A minibinder for the loops of a DUF6438 protein

A site made of loops poses an awkward chemical problem. Its greasy side chains lie among charges and exposed backbone, and a binder must cover the former without stranding the latter away from water. The target here was a DUF6438 domain-containing protein from Mucilaginibacter, possibly a single domain of it, and the binder was a helical protein of 63 residues. All structures and binding effects described here were inferred by computation, not observed.

Target sequence: MKYCLMFFTTLIFLAACDKQSRRNNEITKIEIATTGCFGFCQPTVVSVDSSLTYRYWGEKPYFLSSTDSGKNKKLIGYYSAKISQAYWDTLNMKLENINYKRLDTMYNYTVDDESLEVFIHYGHEVKRIRAQSGSLPNGVGEAFYYIIKSYKVVKPAPTKDTFIFESKLKPFPGSDVRDIRFPPPTKKEKED

Starting binder: MEELISILEKIKDSALAGDEDKFYDALAELREDYPGVYAAVHRNAGPGFLYYMKSLIRNYKNL

Folding the sequences together gives this model.
Amino acid sequence: MKYCLMFFTTLIFLAACDKQSRRNNEITKIEIATTGCFGFCQPTVVSVDSSLTYRYWGEKPYFLSSTDSGKNKKLIGYYSAKISQAYWDTLNMKLENINYKRLDTMYNYTVDDESLEVFIHYGHEVKRIRAQSGSLPNGVGEAFYYIIKSYKVVKPAPTKDTFIFESKLKPFPGSDVRDIRFPPPTKKEKED
Amino acid sequence: MEELISILEKIKDSALAGDEDKFYDALAELREDYPGVYAAVHRNAGPGFLYYMKSLIRNYKNL
């Protein structure tokens, strides 16, 4: 009787730890899309979910960089991988630490930054955030860009499959209008 | 006029060379001092950007 109670208590304790760890992940899917920016920012989409499926898309850069290296190598096209449970837990922790549920749905007071669209699925809810990167609060940008740049850690493999992402955010488009107007070369007046 | 053309040349040349730090520094100079020109350059930030920059600089040199 004493050994059965101790044995049951030990098994319950171990099972509760395992279940507690798994249940701390309320998020079921994360998707972040970026438009690229004026310059060298690449339009990208990253999607990762609780099935540990990692999906990535990157568009061809607007500028051809002669200095692209292993550190600066951009992924162009569709990529996928499986991630570890530990890495999924890390992504969840990054979003929980910024209190993702209490963020505003829009952060758009800066100019010239790339735009983001973020989808965080949790329970039956979706948190959708639209932002310019420079408008994000302290720490929020760090968390989102950790996820955007996660391909450098995950190192997904190229795939011929095409993915449909949740975001409809369009890449930062170039001008293709034929009516190219040149503005007056007017210098801004200095403050007195 | 020489100041503006110098800034635009820095933007064009740094973009061509892939020098991101120089590009964004020059772009910030343009935005600060010539916001109307900056807006036009920004609207043309795409596949034809270098062609637009060359045309813009040529236009200003002919004024």
């Amino acid at each position: 009787m004493k050994y059965c109670l101790m044995f049951f208590t030990t098994l319950i304790f171990l099972a509760a730890c395992d279940k507690q760890s798994r249940r701390n992940n309320e998020i079921t899917k994360i998707e972040i899309a970026t438009t690229g920016c004026f310059g060298f920012c690449q339009p990208t989409v990253v999607s990762v979910d609780s099935s540990l499926t990692y999906r990535y898309w990157g568009e061809k850069p607007y500028f051809l960089s002669s200095t692209d290296s292993g550190k600066n190598k951009k992924l162009i096209g569709y990529y996928s991988a499986k991630i570890s449970q530990a890495y999924w837990d890390t992504l969840n922790m990054k979003l929980e630490n910024i209190n993702y549920k209490r963020l505003d749905t829009m952060y758009n007071y800066t100019v010239d930054d790339e735009s983001l669209e973020v989808f965080i699925h949790y329970g039956h809810e979706v948190k959708r955030i639209r932002a310019q990167s420079g408008s994000l609060p302290n720490g929020v940008g760090e968390a989102f860009y950790y996820i955007i740049k996660s391909y450098k850690v995950v190192k997904p493999a190229p795939t011929k499959d095409t993915f449909i992402f949740e975001s409809k955010l369009k890449p930062f488009p170039g001008s293709d209008v034929r009516d190219i107007r040149f503005p007056p070369p007017t210098k801004k007046e200095k403050e007195d | 006029m020489e100041e503006l053309i110098s800034i635009l040349e820095k933007i064009k040349d740094s973009a061509l060379a892939g020098d991101e730090d120089k590009f964004y520094d020059a772009l910030a100079e343009l935005r600060e001092d010539y916001p109307g020109v900056y807006a036009a350059v920004h609207r043309n930030a795409g596949p034809g950007f270098l062609y637009y920059m060359k045309s813009l600089i040529r236009n200003y040199k002919n004024l």

The starting design had no reliable modelled position on the target. Each trial changed the binder in the best design so far and was compared with that design.

Under G18K, in the first trial, interaction with the target was predicted to be disfavoured. Lysine added a long, charged side chain to a binder loop, but neither version docked convincingly, so no contact explained the decline.

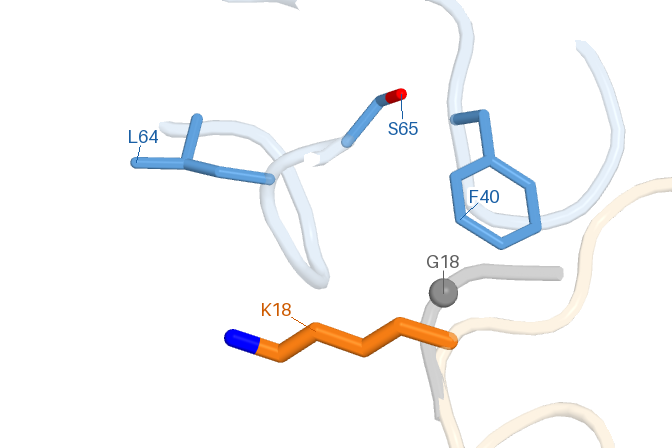
G18K near target F40, L64 and S65, with the old side chain gray, the new one orange and target residues blue. Each close-up shows one of several predicted models, with close polar atoms joined by dashes; some don't hold up in repeat predictions, and the text doesn't count them.

The H42R+G46D variant was predicted to bind more avidly, and both changes were kept. A defined complex now appeared. R42, in the binder's third helix, lay against target F38 and F172 and formed a salt bridge with target D112, while D46, in the following loop, paired with target R178. Arginine suits such a spot because it can rest on aromatic rings while reaching a carboxylate, though the credit belonged to the two changes jointly.

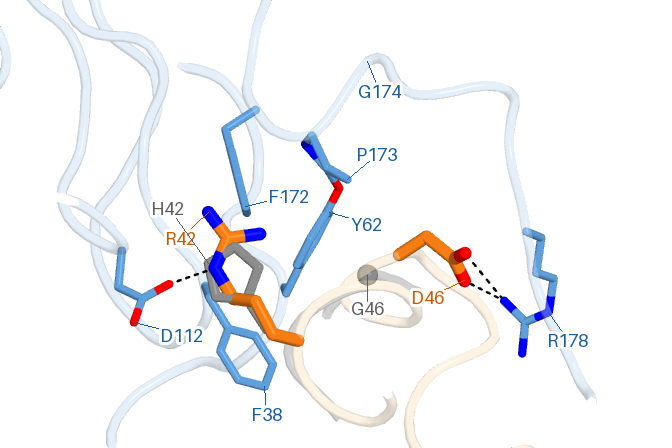
H42R+G46D with target F38, D112, F172 and R178.

For E3Q+N59K, predicted affinity declined. E3, in the first helix, had formed a salt bridge with target K187, and N59, in the fourth, had touched target F182. Removing a negative charge and adding a positive one may have suited this basic stretch of target poorly, and the variant found no dependable placement.

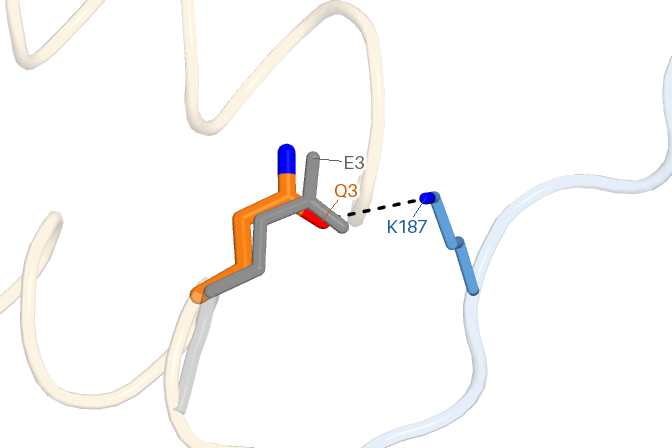
E3Q with target K187.

Under Y24W+R42A, modelled interaction was disfavoured. Y24, in the second helix, had rested on target F40 and hydrogen-bonded to the backbone of target F38 and F40. Tryptophan lacks its hydroxyl, and alanine cannot replace the salt bridge of R42. Either loss could explain why the docking became uncertain.

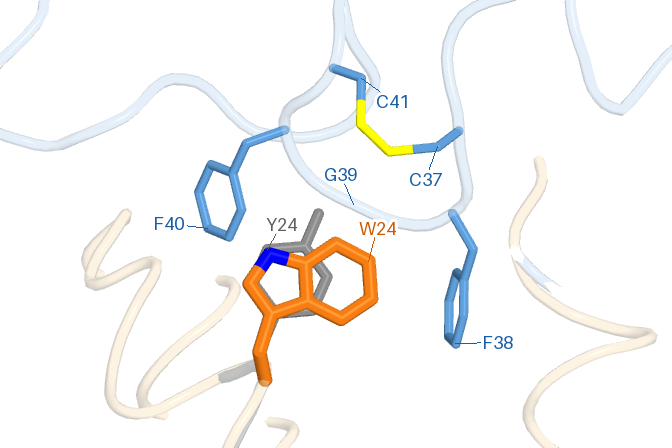
Y24W, laid onto the earlier design's pose, with target F38, G39 and F40.

The R31P+Y38F variant was expected to bind far less avidly. R31 had only grazed target D112, but proline there could distort the second helix. Binder Y38, in the third helix, had hydrogen-bonded to the same aspartate, which phenylalanine cannot do. No trustworthy complex remained to separate these explanations.

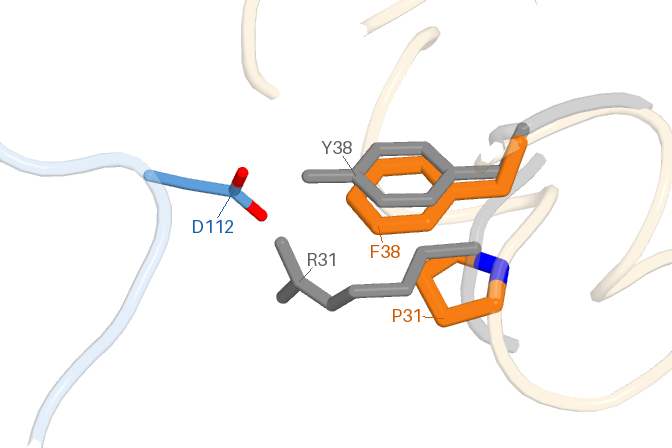
R31P+Y38F, laid onto the earlier design's pose, with target D112.

Predicted affinity fell with R42P+S55D, and the binder's position became unclear. Proline removed the salt bridge to target D112 and threatened the third helix. In the fourth helix, aspartate put a charge where S55 had touched target F182, probably an unwelcome neighbour for that ring.

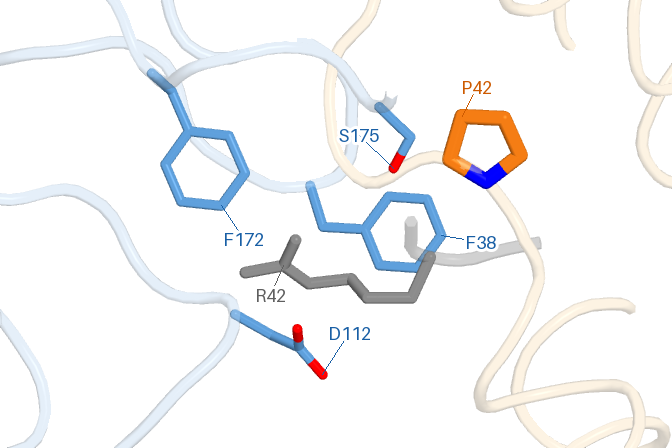
R42P with target F38, D112 and F172.

Under E20Q+Y52L, computed interaction was disfavoured. E20, in the second helix, had lain against target F40 and S65, and Y52, in the fourth, against target I180 and F182. Losing a charge or a broad ring might have mattered, but without a settled complex the cause stayed open.

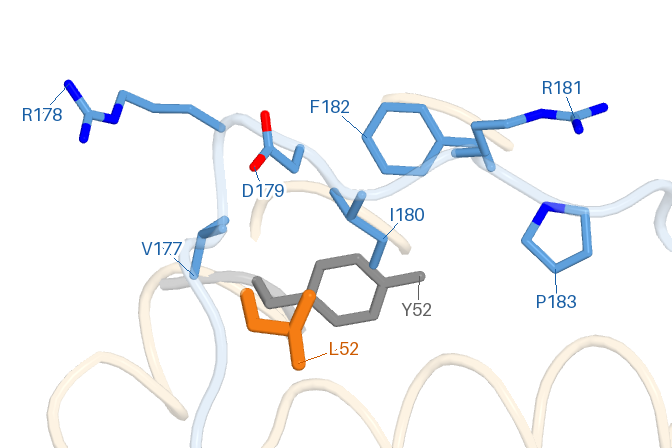
Y52L with target I180, R181 and F182.

The R42H+A45L variant was predicted to bind far less avidly and had no clear docking. R42 and the loop residue A45 had both touched target F38 and F172. Histidine, shorter and mostly neutral, was probably a poor partner for target D112, while the effect of the bulkier leucine could not be judged separately.

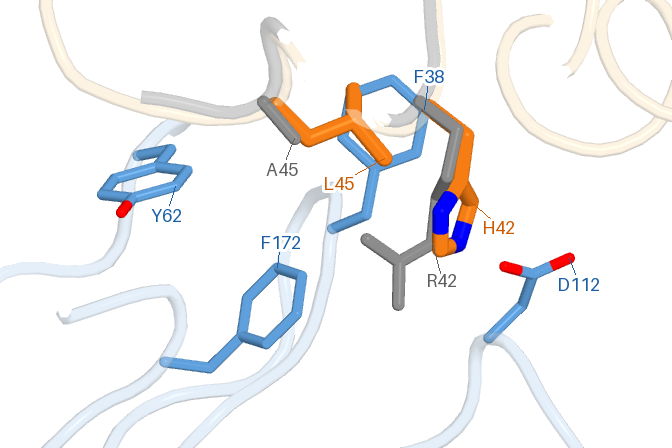
R42H+A45L, laid onto the earlier design's pose, with target F38, Y62, D112 and F172.

With L4F+G48A, expected affinity declined and the placement became doubtful. L4, in the first helix, had fitted against target P185, and the loop residue G48 had brushed target R178. A larger ring might have crowded the proline, or alanine might have restricted a turn that needed glycine.

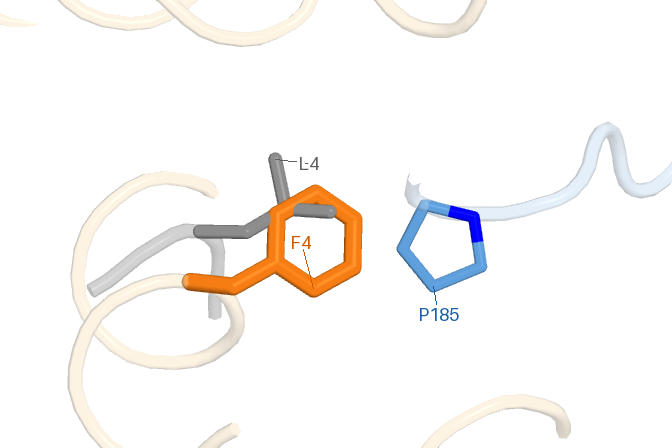
L4F with target P185.

Under L27Q, interaction was predicted to be favoured, and the change was carried forward. Leucine in the second helix had simply lain against target F38. Glutamine preserved that contact and added a hydrogen bond to the same residue's backbone, suggesting that this spot rewarded a polar tip on a nonpolar stem.

The surroundings adjusted too. The backbone of binder G18 gained a hydrogen bond to target S66, binder Y24 met target G39, and binder Y38 met target F38. In exchange, Y24 gave up its bond to the backbone of target F38, and binder Y52 left target I180.

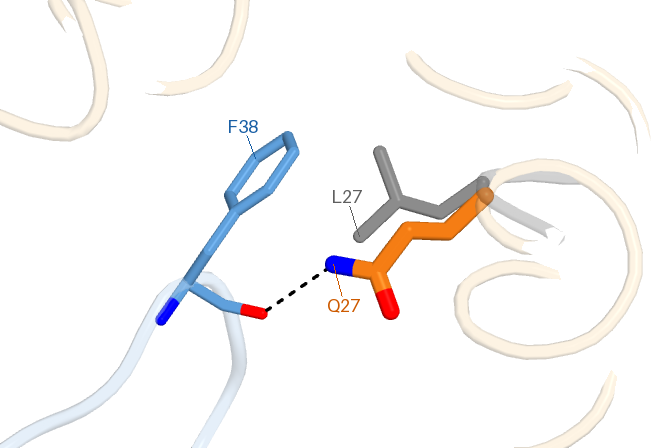
L27Q with target F38.

The A45F+S55A variant was predicted to bind far more avidly, and both changes were retained. A45 had by then touched only target F38, whereas phenylalanine reached target C37, F38, G39, Y62 and F63. Its flat ring appeared to fill an aromatic hollow between loops. Binder L50 gained contact with target F63 as binder F23 lost it. A55 touched target F182 just as serine had, so the new contacts pointed to F45, although this trial did not isolate it.

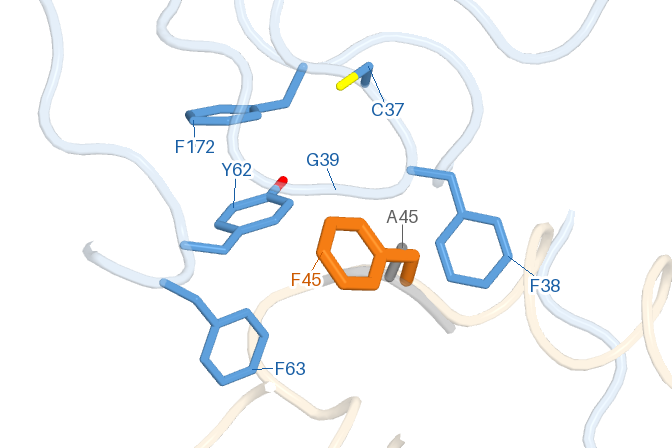
A45F with target C37, F38, G39, Y62 and F63.

Predicted affinity was essentially unchanged by D33N, which was not kept. At the end of the second helix, either residue lay against target K187 and made a backbone-to-backbone hydrogen bond with target K188. That bond needs no side-chain charge, which probably explained the tolerance.

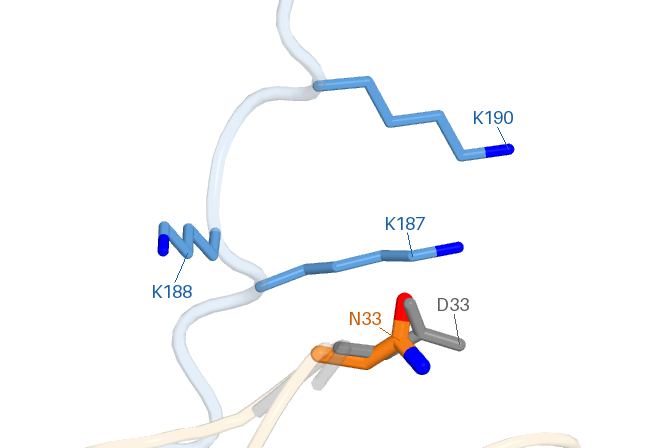
D33N with target K187 and K188.

Under E3F+D19L, modelled interaction was strongly disfavoured, with no credible docking. Phenylalanine could not replace the salt bridge from E3 to target K187, and the loop residue D19 had made only glancing contact with target F40. Both changes may have left greasy groups where charges were better accommodated.

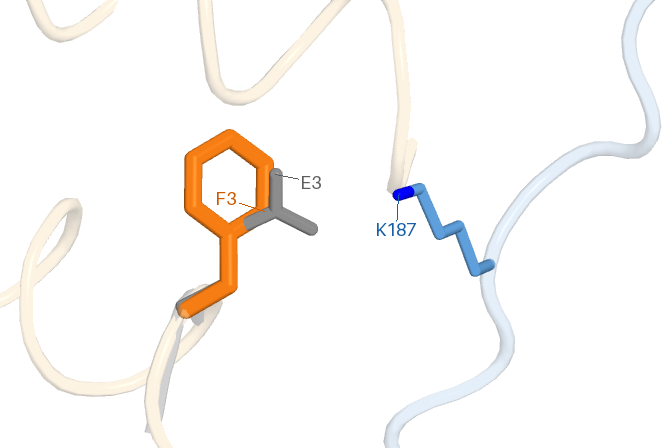
E3F, laid onto the earlier design's pose, with target K187.

The E32A+F45G variant was expected to bind far less avidly and lost its defined position. E32, in the second helix, had scarcely reached target K188, whereas F45 had been nestled among the target's aromatic rings. Emptying that hollow seemed the likelier cause, though the changes came together.

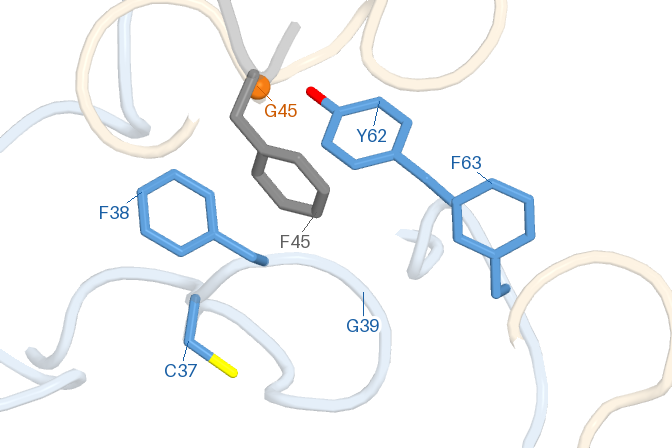
F45G with target C37, F38, G39, Y62 and F63.

Computed affinity dropped sharply with F45L alone. The binder still docked, and leucine touched target F38, F63 and F172, but it missed target C37, G39 and Y62. Binder L50 also lost target F63. Hydrophobicity was apparently not enough at this position, which seemed to need the reach and flatness of a ring.

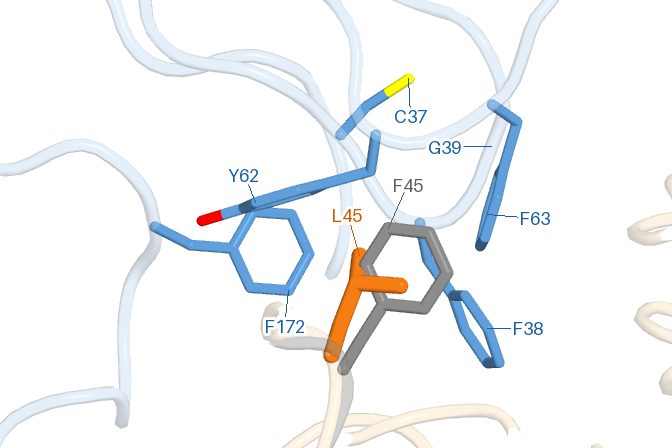
F45L with target C37, F38, G39, Y62, F63 and F172.

Under Y60M, predicted interaction was about the same, and tyrosine stayed. Y60, in the fourth helix, had hydrogen-bonded to the backbone of target P183 and rested on target P185. Methionine lost the bond but touched both prolines, while binder Y34 gained target P185 and binder L56 gained target P183. The extra packing plausibly offset the loss.

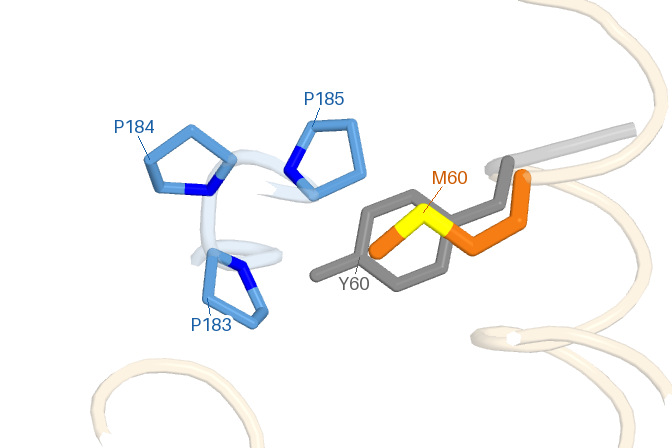
Y60M with target P183, P184 and P185.

The D33N+F49E variant was predicted to bind far less avidly. N33 again preserved the contacts with target K187 and K188. F49, in the fourth helix, had pressed against target F38 and F63, but glutamate made no lasting contact, and binder F45 slipped from target G39. New contacts from binder Y34 to target P185 and binder Y52 to the backbone of target R181 did not compensate. Since D33N alone had been neutral, the damage most likely came from replacing a ring with a charge beside the aromatic cluster.

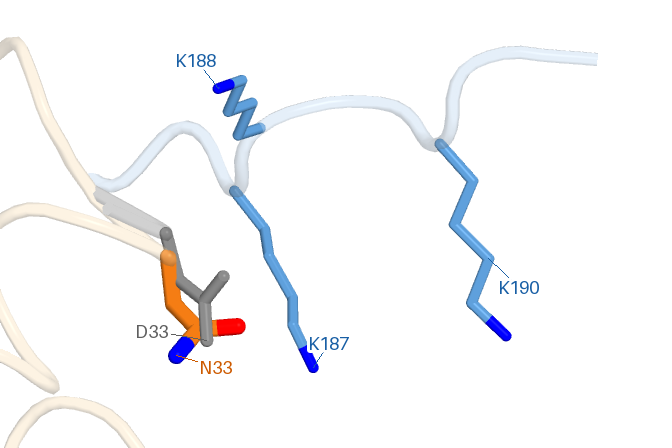
D33N with target K187, K188 and K190.

The best design overall carried L27Q+H42R+A45F+G46D+S55A. It had a confidently modelled interface and was predicted to bind far better than the start.

Final binder: MEELISILEKIKDSALAGDEDKFYDAQAELREDYPGVYAAVRRNFDPGFLYYMKALIRNYKNL

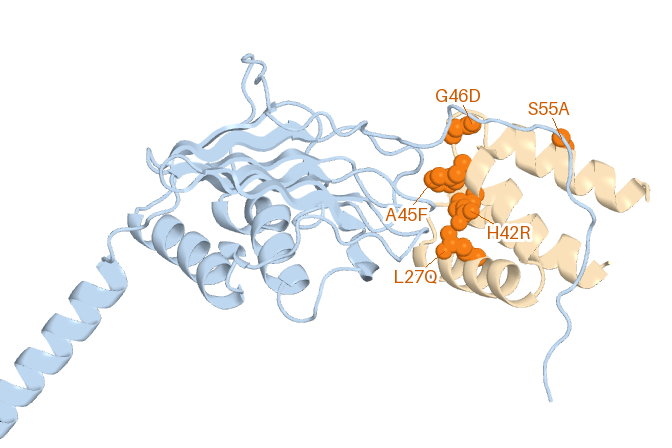
The final complex, with the target pale blue, the binder pale orange and side chains that differ from the start as orange spheres.

The predictions favoured, above all, aromatic rings at binder positions 45 and 49, against the target cluster around F38 and F63. Beside them, they favoured a glutamine at binder position 27 to bond with the backbone of target F38. Binder R42 and Y38 supplied polar partners for target D112, binder Y24 bonded to the backbone of target F40, and binder E3 paired with target K187, although these were tested only in paired changes. The early salt bridge from binder D46 was absent from the final interface.

Along target F182 to P185, the models favoured largely nonpolar cover from binder L4, Y52, A55, L56 and Y60, with methionine serving about as well at 60. They argued against leucine or glycine at binder position 45 and a negative charge at 49, and less conclusively against helix prolines or stripping the target's charged residues of their partners.